A surface that mixes oily and charged side chains asks a binder to cover the first without stranding the second away from water. That was the problem on this Selenomonas protein, which contains a bacteriophage lambda replication protein O N-terminal domain: its helices and strands presented isoleucines among lysines and acidic residues. The binder was a nanobody, numbered here sequentially along its chain. All structures and effects on binding came from computation, so they are plausible estimates rather than measurements.

Target: MGNISIPTLGEEMELSFRRELAVVVGLNEAIFLHRLDQLLATVLCIHEDGHKWVCKTVEDWQREEFPFWSESTIKRIIGSLIQKDFVIAIKAEGKSSFDHTKAYTIDYERLDKFYRSLAYRFIAPKPYIMN

Starting nanobody: QVQLAESGGGLVQPGGSLRLSCSASGGSTRIYDMGWYRQAPGKQRELVASIILILSGKTNYADSVKGRFTISRDNVEKRVYLEMNNLKPEDTAVYYCNADDGLDDYWGQGTQVTVSS

Computed backbone of the complex, before any changes:
């Protein structure tokens, strides 16, 4: 009689995350980082330094990307990533005080350095404790 | 908590100049950008100038002040200046310093700038 699967509501967006990243930054943080990384491949706004930025309000994040989180949860996740220096958030150019749009990017150099320290543990022999 | 200290407002004749200063202190996270907003009586608060304190130091200006106002920072990264030249009566407003640490906005108490004959 055919297969049974989790039903779909039509055009549903699937989100993903990297398992190993979630171990080290937290599950919600890994989900946010993965989605931000995907969005950064689309140039939504560009600053003079050549970095790619995604411009959103917290309401935009909630409505467009993470409707299953509250705005306060999204702020907490962003705050966790900013505190770790993995995410940078600045005010978007030319906005009034009523416009809370920020530009978001990932500090890939910081994140890459972090991952290289983990890869060393998994690829190279364990270092001795030395004087 | 970040605390902002503003100075430099006052009364000036049309065509004159003023320099506003704002310093940020306190808080445990770095400040990513700072700027100046203004609010004239009966109007909404509007951006005047902003500067990113990290990366390349990109600046933004309202169209109404371009070429007349200059935002800058000193090397300690927690102080910004607004040089206001060729002031016009339309520039009369309370000027507010703003700072952003990526999560929250912080606001100064405001300083009055009055451009009048």
């Amino acid at each position: 009689m055919g297969n049974i699967s989790i039903p779909t509501l039509g055009e549903e967006m699937e989100l993903s995350f990297r398992r190993e990243l979630a171990v080290v930054v937290g599950l919600n943080e890994a989900i946010f980082l993965h989605r931000l990384d995907q969005l950064l491949a689309t140039v939504l706004c560009i600053h003079e330094d050549g970095h790619k930025w995604v411009c959103k309000t917290v309401e935009d994040w909630q409505r467009e990307e993470f409707p299953f989180w509250s705005e306060s949860t999204i702020k907490r996740i962003i705050g966790s990533l900013i505190q770790k220096d993995f995410v940078i958030a600045i005010k978007a150019e030319g906005k009034s005080s009523f416009d809370h749009t920020k530009a978001y990017t990932i500090d890939y150099e910081r994140l890459d350095k972090f991952y290289r320290s983990l890869a060393y543990r998994f690829i190279a022999p364990k270092p001795y404790i030395m004087n | 908590q970040v605390q902002l200290a503003e100075s430099g407002g006052g009364l000036v004749q049309p065509g004159g100049s003023l320099r506003l200063s704002c310093s940020a202190s306190g808080g445990s996270t770095r400040i990513y950008d700072m700027g100046w907003y203004r609010q004239a009586p009966g109007k909404q608060r509007e951006l005047v100038a902003s500067i990113i304190l990290i990366l390349s130091g990109k600046t933004n200006y309202a169209d109404s002040v371009k070429g007349r106002f200059t935002i800058s920072r000193d090397n300690v990264e927690k102080r910004v200046y607004l040089e206001m030249n060729n002031l016009k009566p339309e520039d009369t407003a309370v000027y507010y310093c703003n700072a952003d640490d990526g999560l929250d906005d912080y606001w100064g108490q405001g300083t009055q700038v009055t451009v009048s004959s």

Each round edited the parent, the best design up to that point.

## Round 1: position 102

G102→R altered a CDR3 glycine whose backbone hydrogen-bonded to the target's K102. Binding was predicted to diminish sharply, and the variant was dropped. It could not be placed reliably, but a positive charge so near a lysine may have been unwelcome.

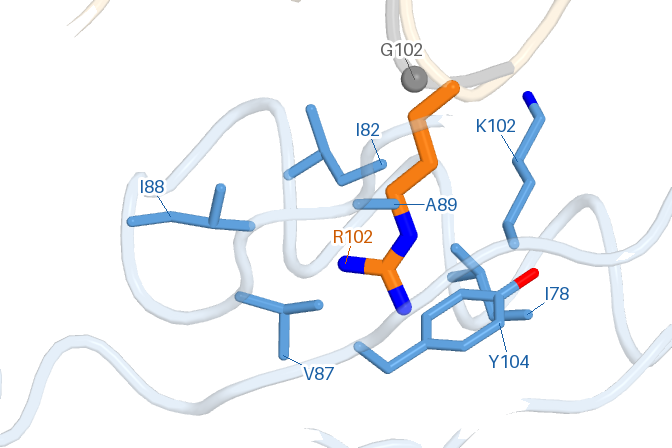
G102→R overlaid on the parent's pose near target I82, A89 and K102, with the old residue gray, the new orange and the target's residues blue. These views use one predicted model apiece and draw its polar contacts as dashes; only those that persist from model to model count as bonds in the text.

## Round 2: positions 100 and 103

D100→Y + L103→D changed two CDR3 residues. D100 had lain against target K91 and formed a salt bridge with K102, while L103 touched target G79. The pair was predicted to diminish binding greatly and was discarded. No dependable pose emerged, and either edit could have been responsible.

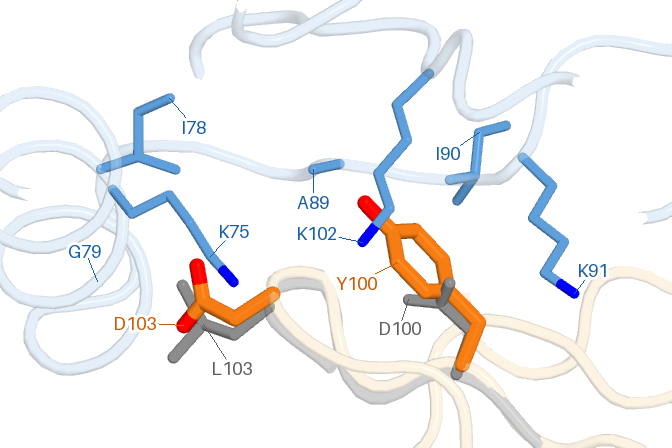
D100→Y + L103→D overlaid on the parent's pose near target G79, K91 and K102.

## Round 3: position 100

D100→Y alone replaced the aspartate beside target K91 and K102. This was predicted to diminish binding, and the parent stayed. The pose was again uncertain, though losing a salt bridge was a plausible cost. The milder drop suggested that L103→D had added harm in round 2.

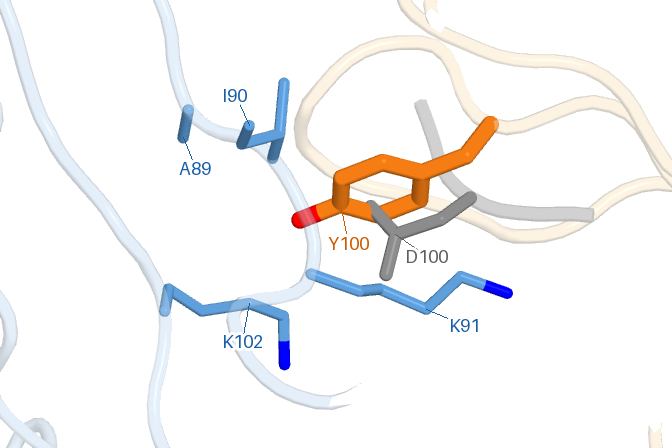
D100→Y beside target K91 and K102.

## Round 4: position 52

I52→R replaced a CDR2 isoleucine resting on target I90. The edit was predicted to boost binding and was carried forward. Arginine kept that contact while adding a salt bridge to target E48 and a hydrogen bond to the K91 backbone; binder S56 also gained a hydrogen bond to target D49. A long hydrocarbon stem with a charged tip probably suited this border between oily and acidic surface.

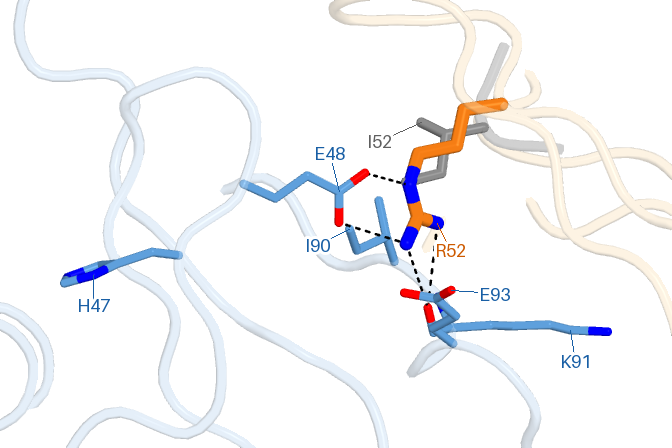
I52→R among target E48, I90 and K91.

## Round 5: positions 56 and 102

S56→P + G102→L altered a CDR2 serine hydrogen-bonded to target D49 and the glycine bonded to target K102. Predicted binding diminished steeply, so neither edit was kept. Proline lacks serine's hydroxyl and backbone NH, and leucine adds bulk, but the pose was too uncertain to assign blame.

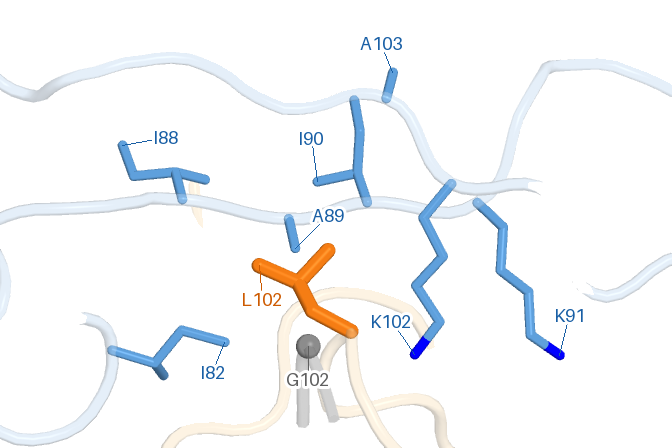
G102→L overlaid on the parent's pose near target I82, A89 and K102.

## Round 6: position 54

I54→L shifted the branch point of a CDR2 side chain touching target I90. It was predicted to diminish binding and was set aside. Leucine met target I88 instead, suggesting that shape mattered even between equally oily isomers.

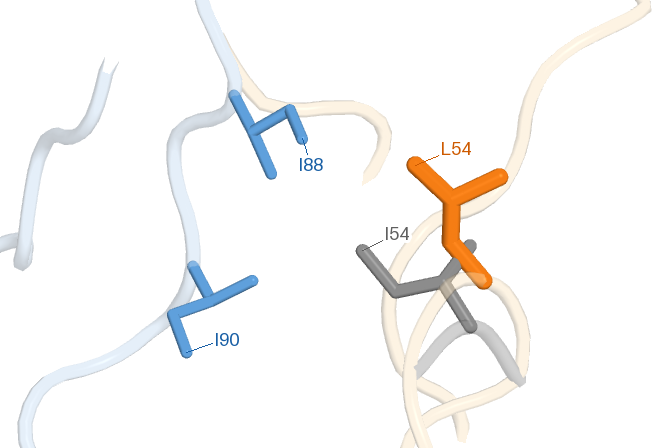
I54→L beside target I88 and I90.

## Round 7: position 32

Y32→F removed the hydroxyl from a CDR1 ring spread across target I82, I88, A89 and I90. Predicted binding was essentially unchanged, and the parent stood. Phenylalanine retained those contacts except I90, so the hydroxyl apparently contributed little.

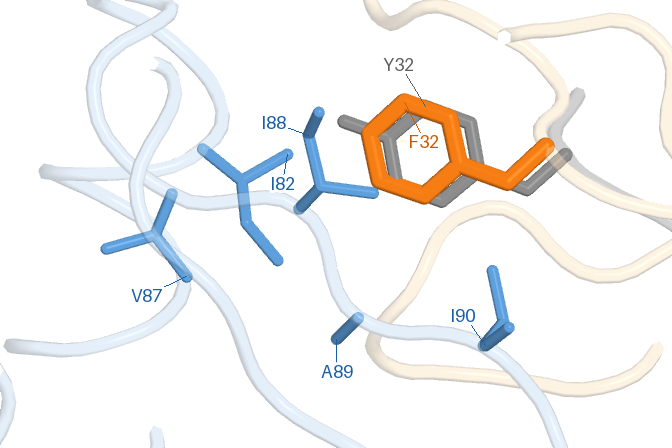
Y32→F against target I82, I88, A89 and I90.

## Round 8: positions 28 and 32

S28→Q + Y32→A replaced a CDR1 serine with no lasting target contact and the tyrosine covering the target's isoleucine patch. Together they were predicted to boost binding and became the parent. Q28 found no stable partner, and A32 only grazed target A89 and I90. Binder L55 reached target I88 and binder D105 paired with target K102, while the R52–E48 and S56–D49 links disappeared. Removing the ring may have let the loops resettle, but neither edit was tested alone.

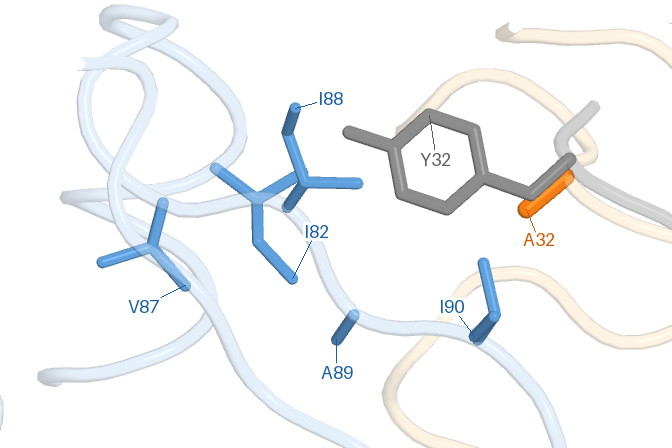
Y32→A beside target I82, I88, A89 and I90.

## Round 9: position 102

G102→A added a methyl group to a residue now just brushing target I82, A89, K102 and Y104. The prediction was diminished binding, and glycine remained. Alanine touched target A89, but binder Y37 lost its hydrogen bond to target K91 and binder L103 left target I82. A small nonpolar contact perhaps could not repay the disturbance.

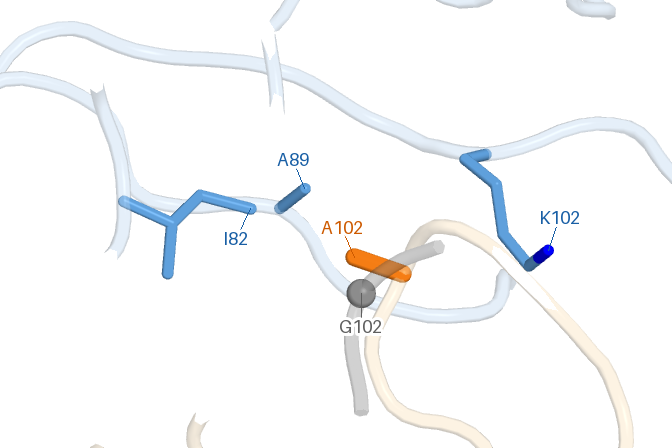
G102→A near target I82, A89 and K102.

## Round 10: position 52

R52→L exchanged an arginine whose remaining contact was with target I90. Binding was predicted to hold about level, and arginine was retained. Leucine covered I90 too. With the E48 salt bridge already gone, this parent seemed to need only hydrocarbon there.

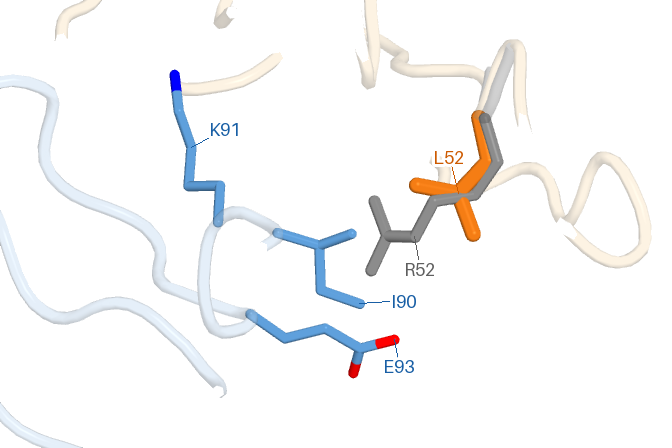
R52→L near target I90, K91 and E93.

## Round 11: position 32

A32→Q lengthened the residue that skimmed target A89 and I90. Glutamine was predicted to diminish binding and was not adopted. It lay against target A89 and hydrogen-bonded to its backbone, but the binder's L103 lost target I82 and its D105 lost target K102. The CDR1 gain apparently came at CDR3's expense.

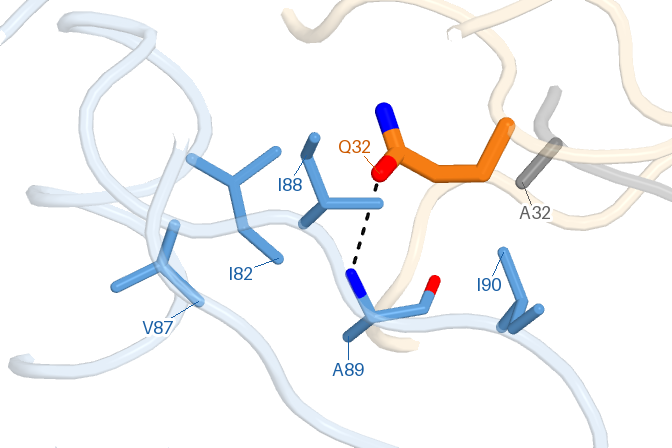
A32→Q beside target I82, A89 and I90.

## Round 12: positions 100 and 103

D100→Y + L103→F replaced the aspartate paired with target K102 and a leucine now lying along the target helix at K75, I78, G79 and I82. Binding was predicted to diminish markedly, leaving the parent in place. Y100 touched target I90, K91 and K102 without a salt bridge, F103 reached only K75 and G79, and binder D104 lost its salt bridge to K75. Rings seemed poor substitutes for charge pairing and leucine's fit, though their separate costs were unresolved.

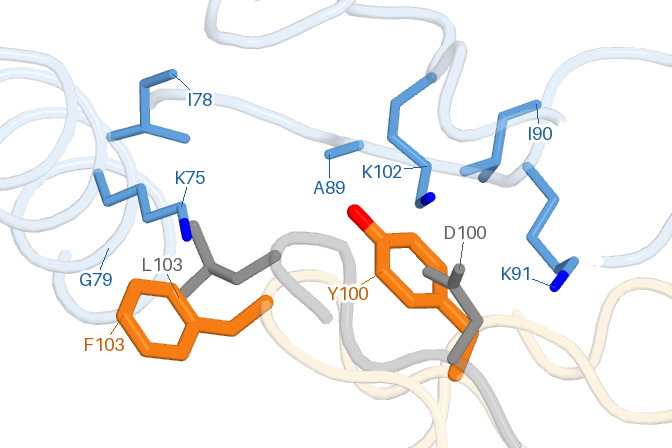
D100→Y + L103→F near target K75, G79, K91 and K102.

## Round 13: position 102

G102→Y put a ring where glycine had lightly touched the target around I82 and A89. A large drop in predicted binding ruled it out. Tyrosine lay on target I78, G79 and I82, while binder L103 lost I82 and binder D105 lost target K102. The ring probably competed with its neighbouring leucine for the helix.

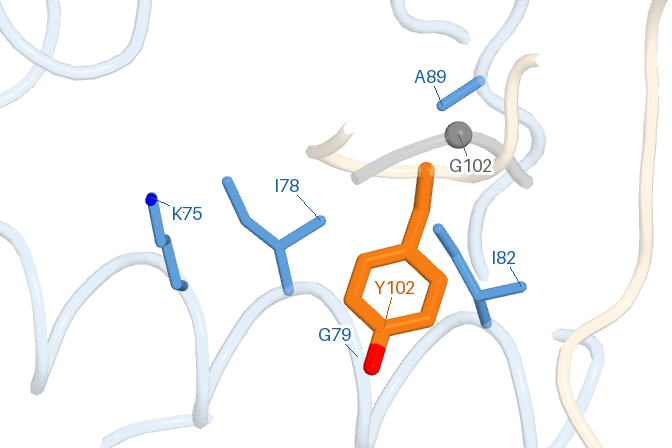
G102→Y against target I78, G79 and I82.

## Round 14: positions 58 and 105

K58→S + D105→W replaced a CDR2 lysine salt-bridged to target E48 and a CDR3 aspartate bridged to target K91 and K102. The combination was predicted to diminish binding severely and was dropped. S58 hydrogen-bonded to E48, and W105 rested on target K91 and S97. Although binder R52 regained E48, giving up the original charge pairs probably cost more; the two edits could not be separated.

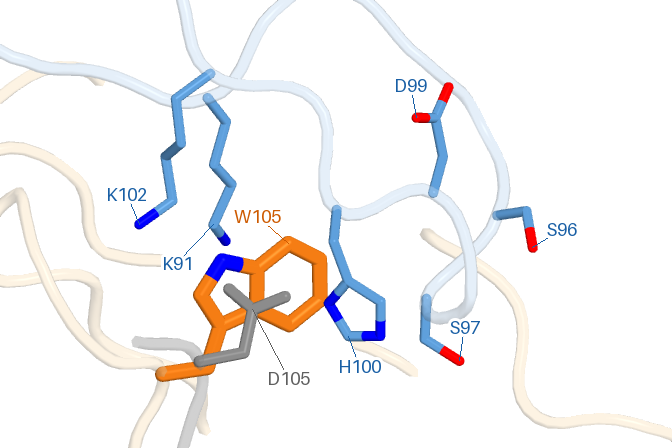
D105→W near target K91, S97 and K102.

## Round 15: positions 104 and 105

D104→S + D105→Y neutralized the CDR3 aspartates paired with target K75 and with K91 and K102, respectively. Diminished binding was predicted, and the parent was kept. S104 made no lasting contact, and Y105 merely leaned on K91. Binder R30 gained contacts with target D85 and D107, but these apparently did not offset leaving the lysines with fewer acidic partners.

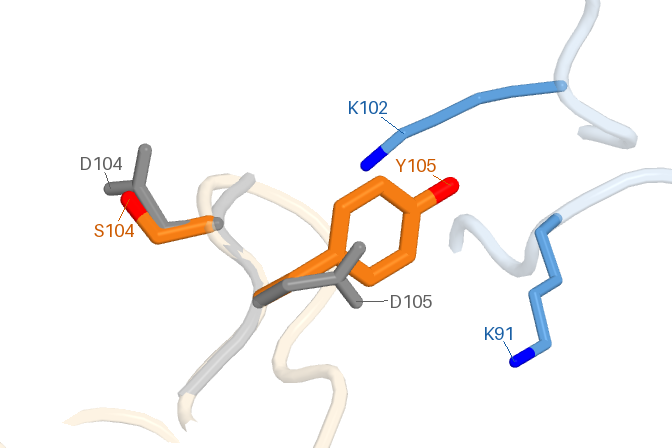
D104→S + D105→Y near target K91 and K102, with the parent overlaid on the new pose.

## Round 16: position 102

G102→Q placed an amide side chain where glycine had skimmed target I82, A89, K102 and Y104. It was predicted to boost binding and was adopted. Glutamine nestled against target I82 and A89 and hydrogen-bonded to the A89 backbone, while its own backbone bonded to target K102. Binder Q28 and T29 also engaged target Q83 and I82, though binder Y37 lost its contacts. A flexible, neutral side chain able to satisfy the target's backbone probably offered what the other replacements here had lacked.

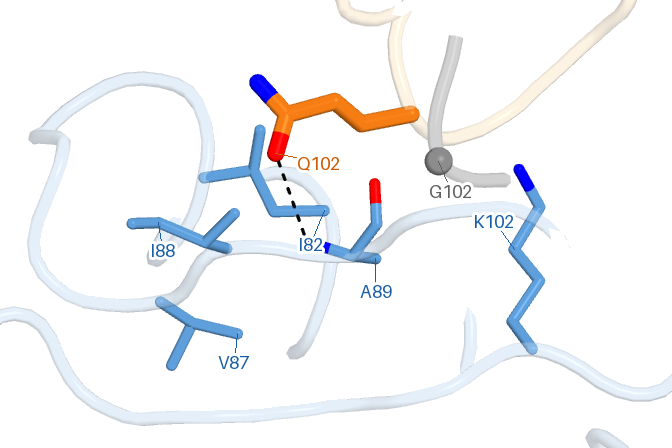
G102→Q among target I82, A89 and K102.

## What the site favored

The best design carried S28→Q + Y32→A + I52→R + G102→Q. It was predicted to bind far better than the start, with a confidently modelled interface.

Final nanobody: QVQLAESGGGLVQPGGSLRLSCSASGGQTRIADMGWYRQAPGKQRELVASIRLILSGKTNYADSVKGRFTISRDNVEKRVYLEMNNLKPEDTAVYYCNADDQLDDYWGQGTQVTVSS

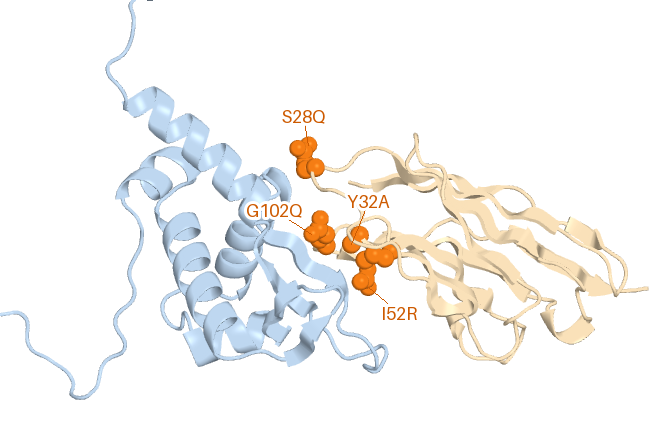
The final complex, with the target pale blue, the binder pale orange and the side chains changed from the start as orange spheres.

The predictions favored an acidic CDR3, with binder D100, D104 and D105 facing target K102, K75 and K91, respectively. Within that loop, they favored leucine at 103 along the target helix and glutamine at 102 reaching the A89 backbone. In CDR2, arginine or leucine at 52 covered target I90, isoleucine was preferred to leucine at 54, and K58 paired with target E48 and E93. In CDR1, alanine at 32 was favored alongside Q28, which, with T29 and R30, ultimately met target I82, Q83 and D85.

The predictions argued against trading the CDR3 aspartates for aromatic rings, against arginine, alanine or tyrosine at binder position 102, and against new contacts that displaced L103 from target I82.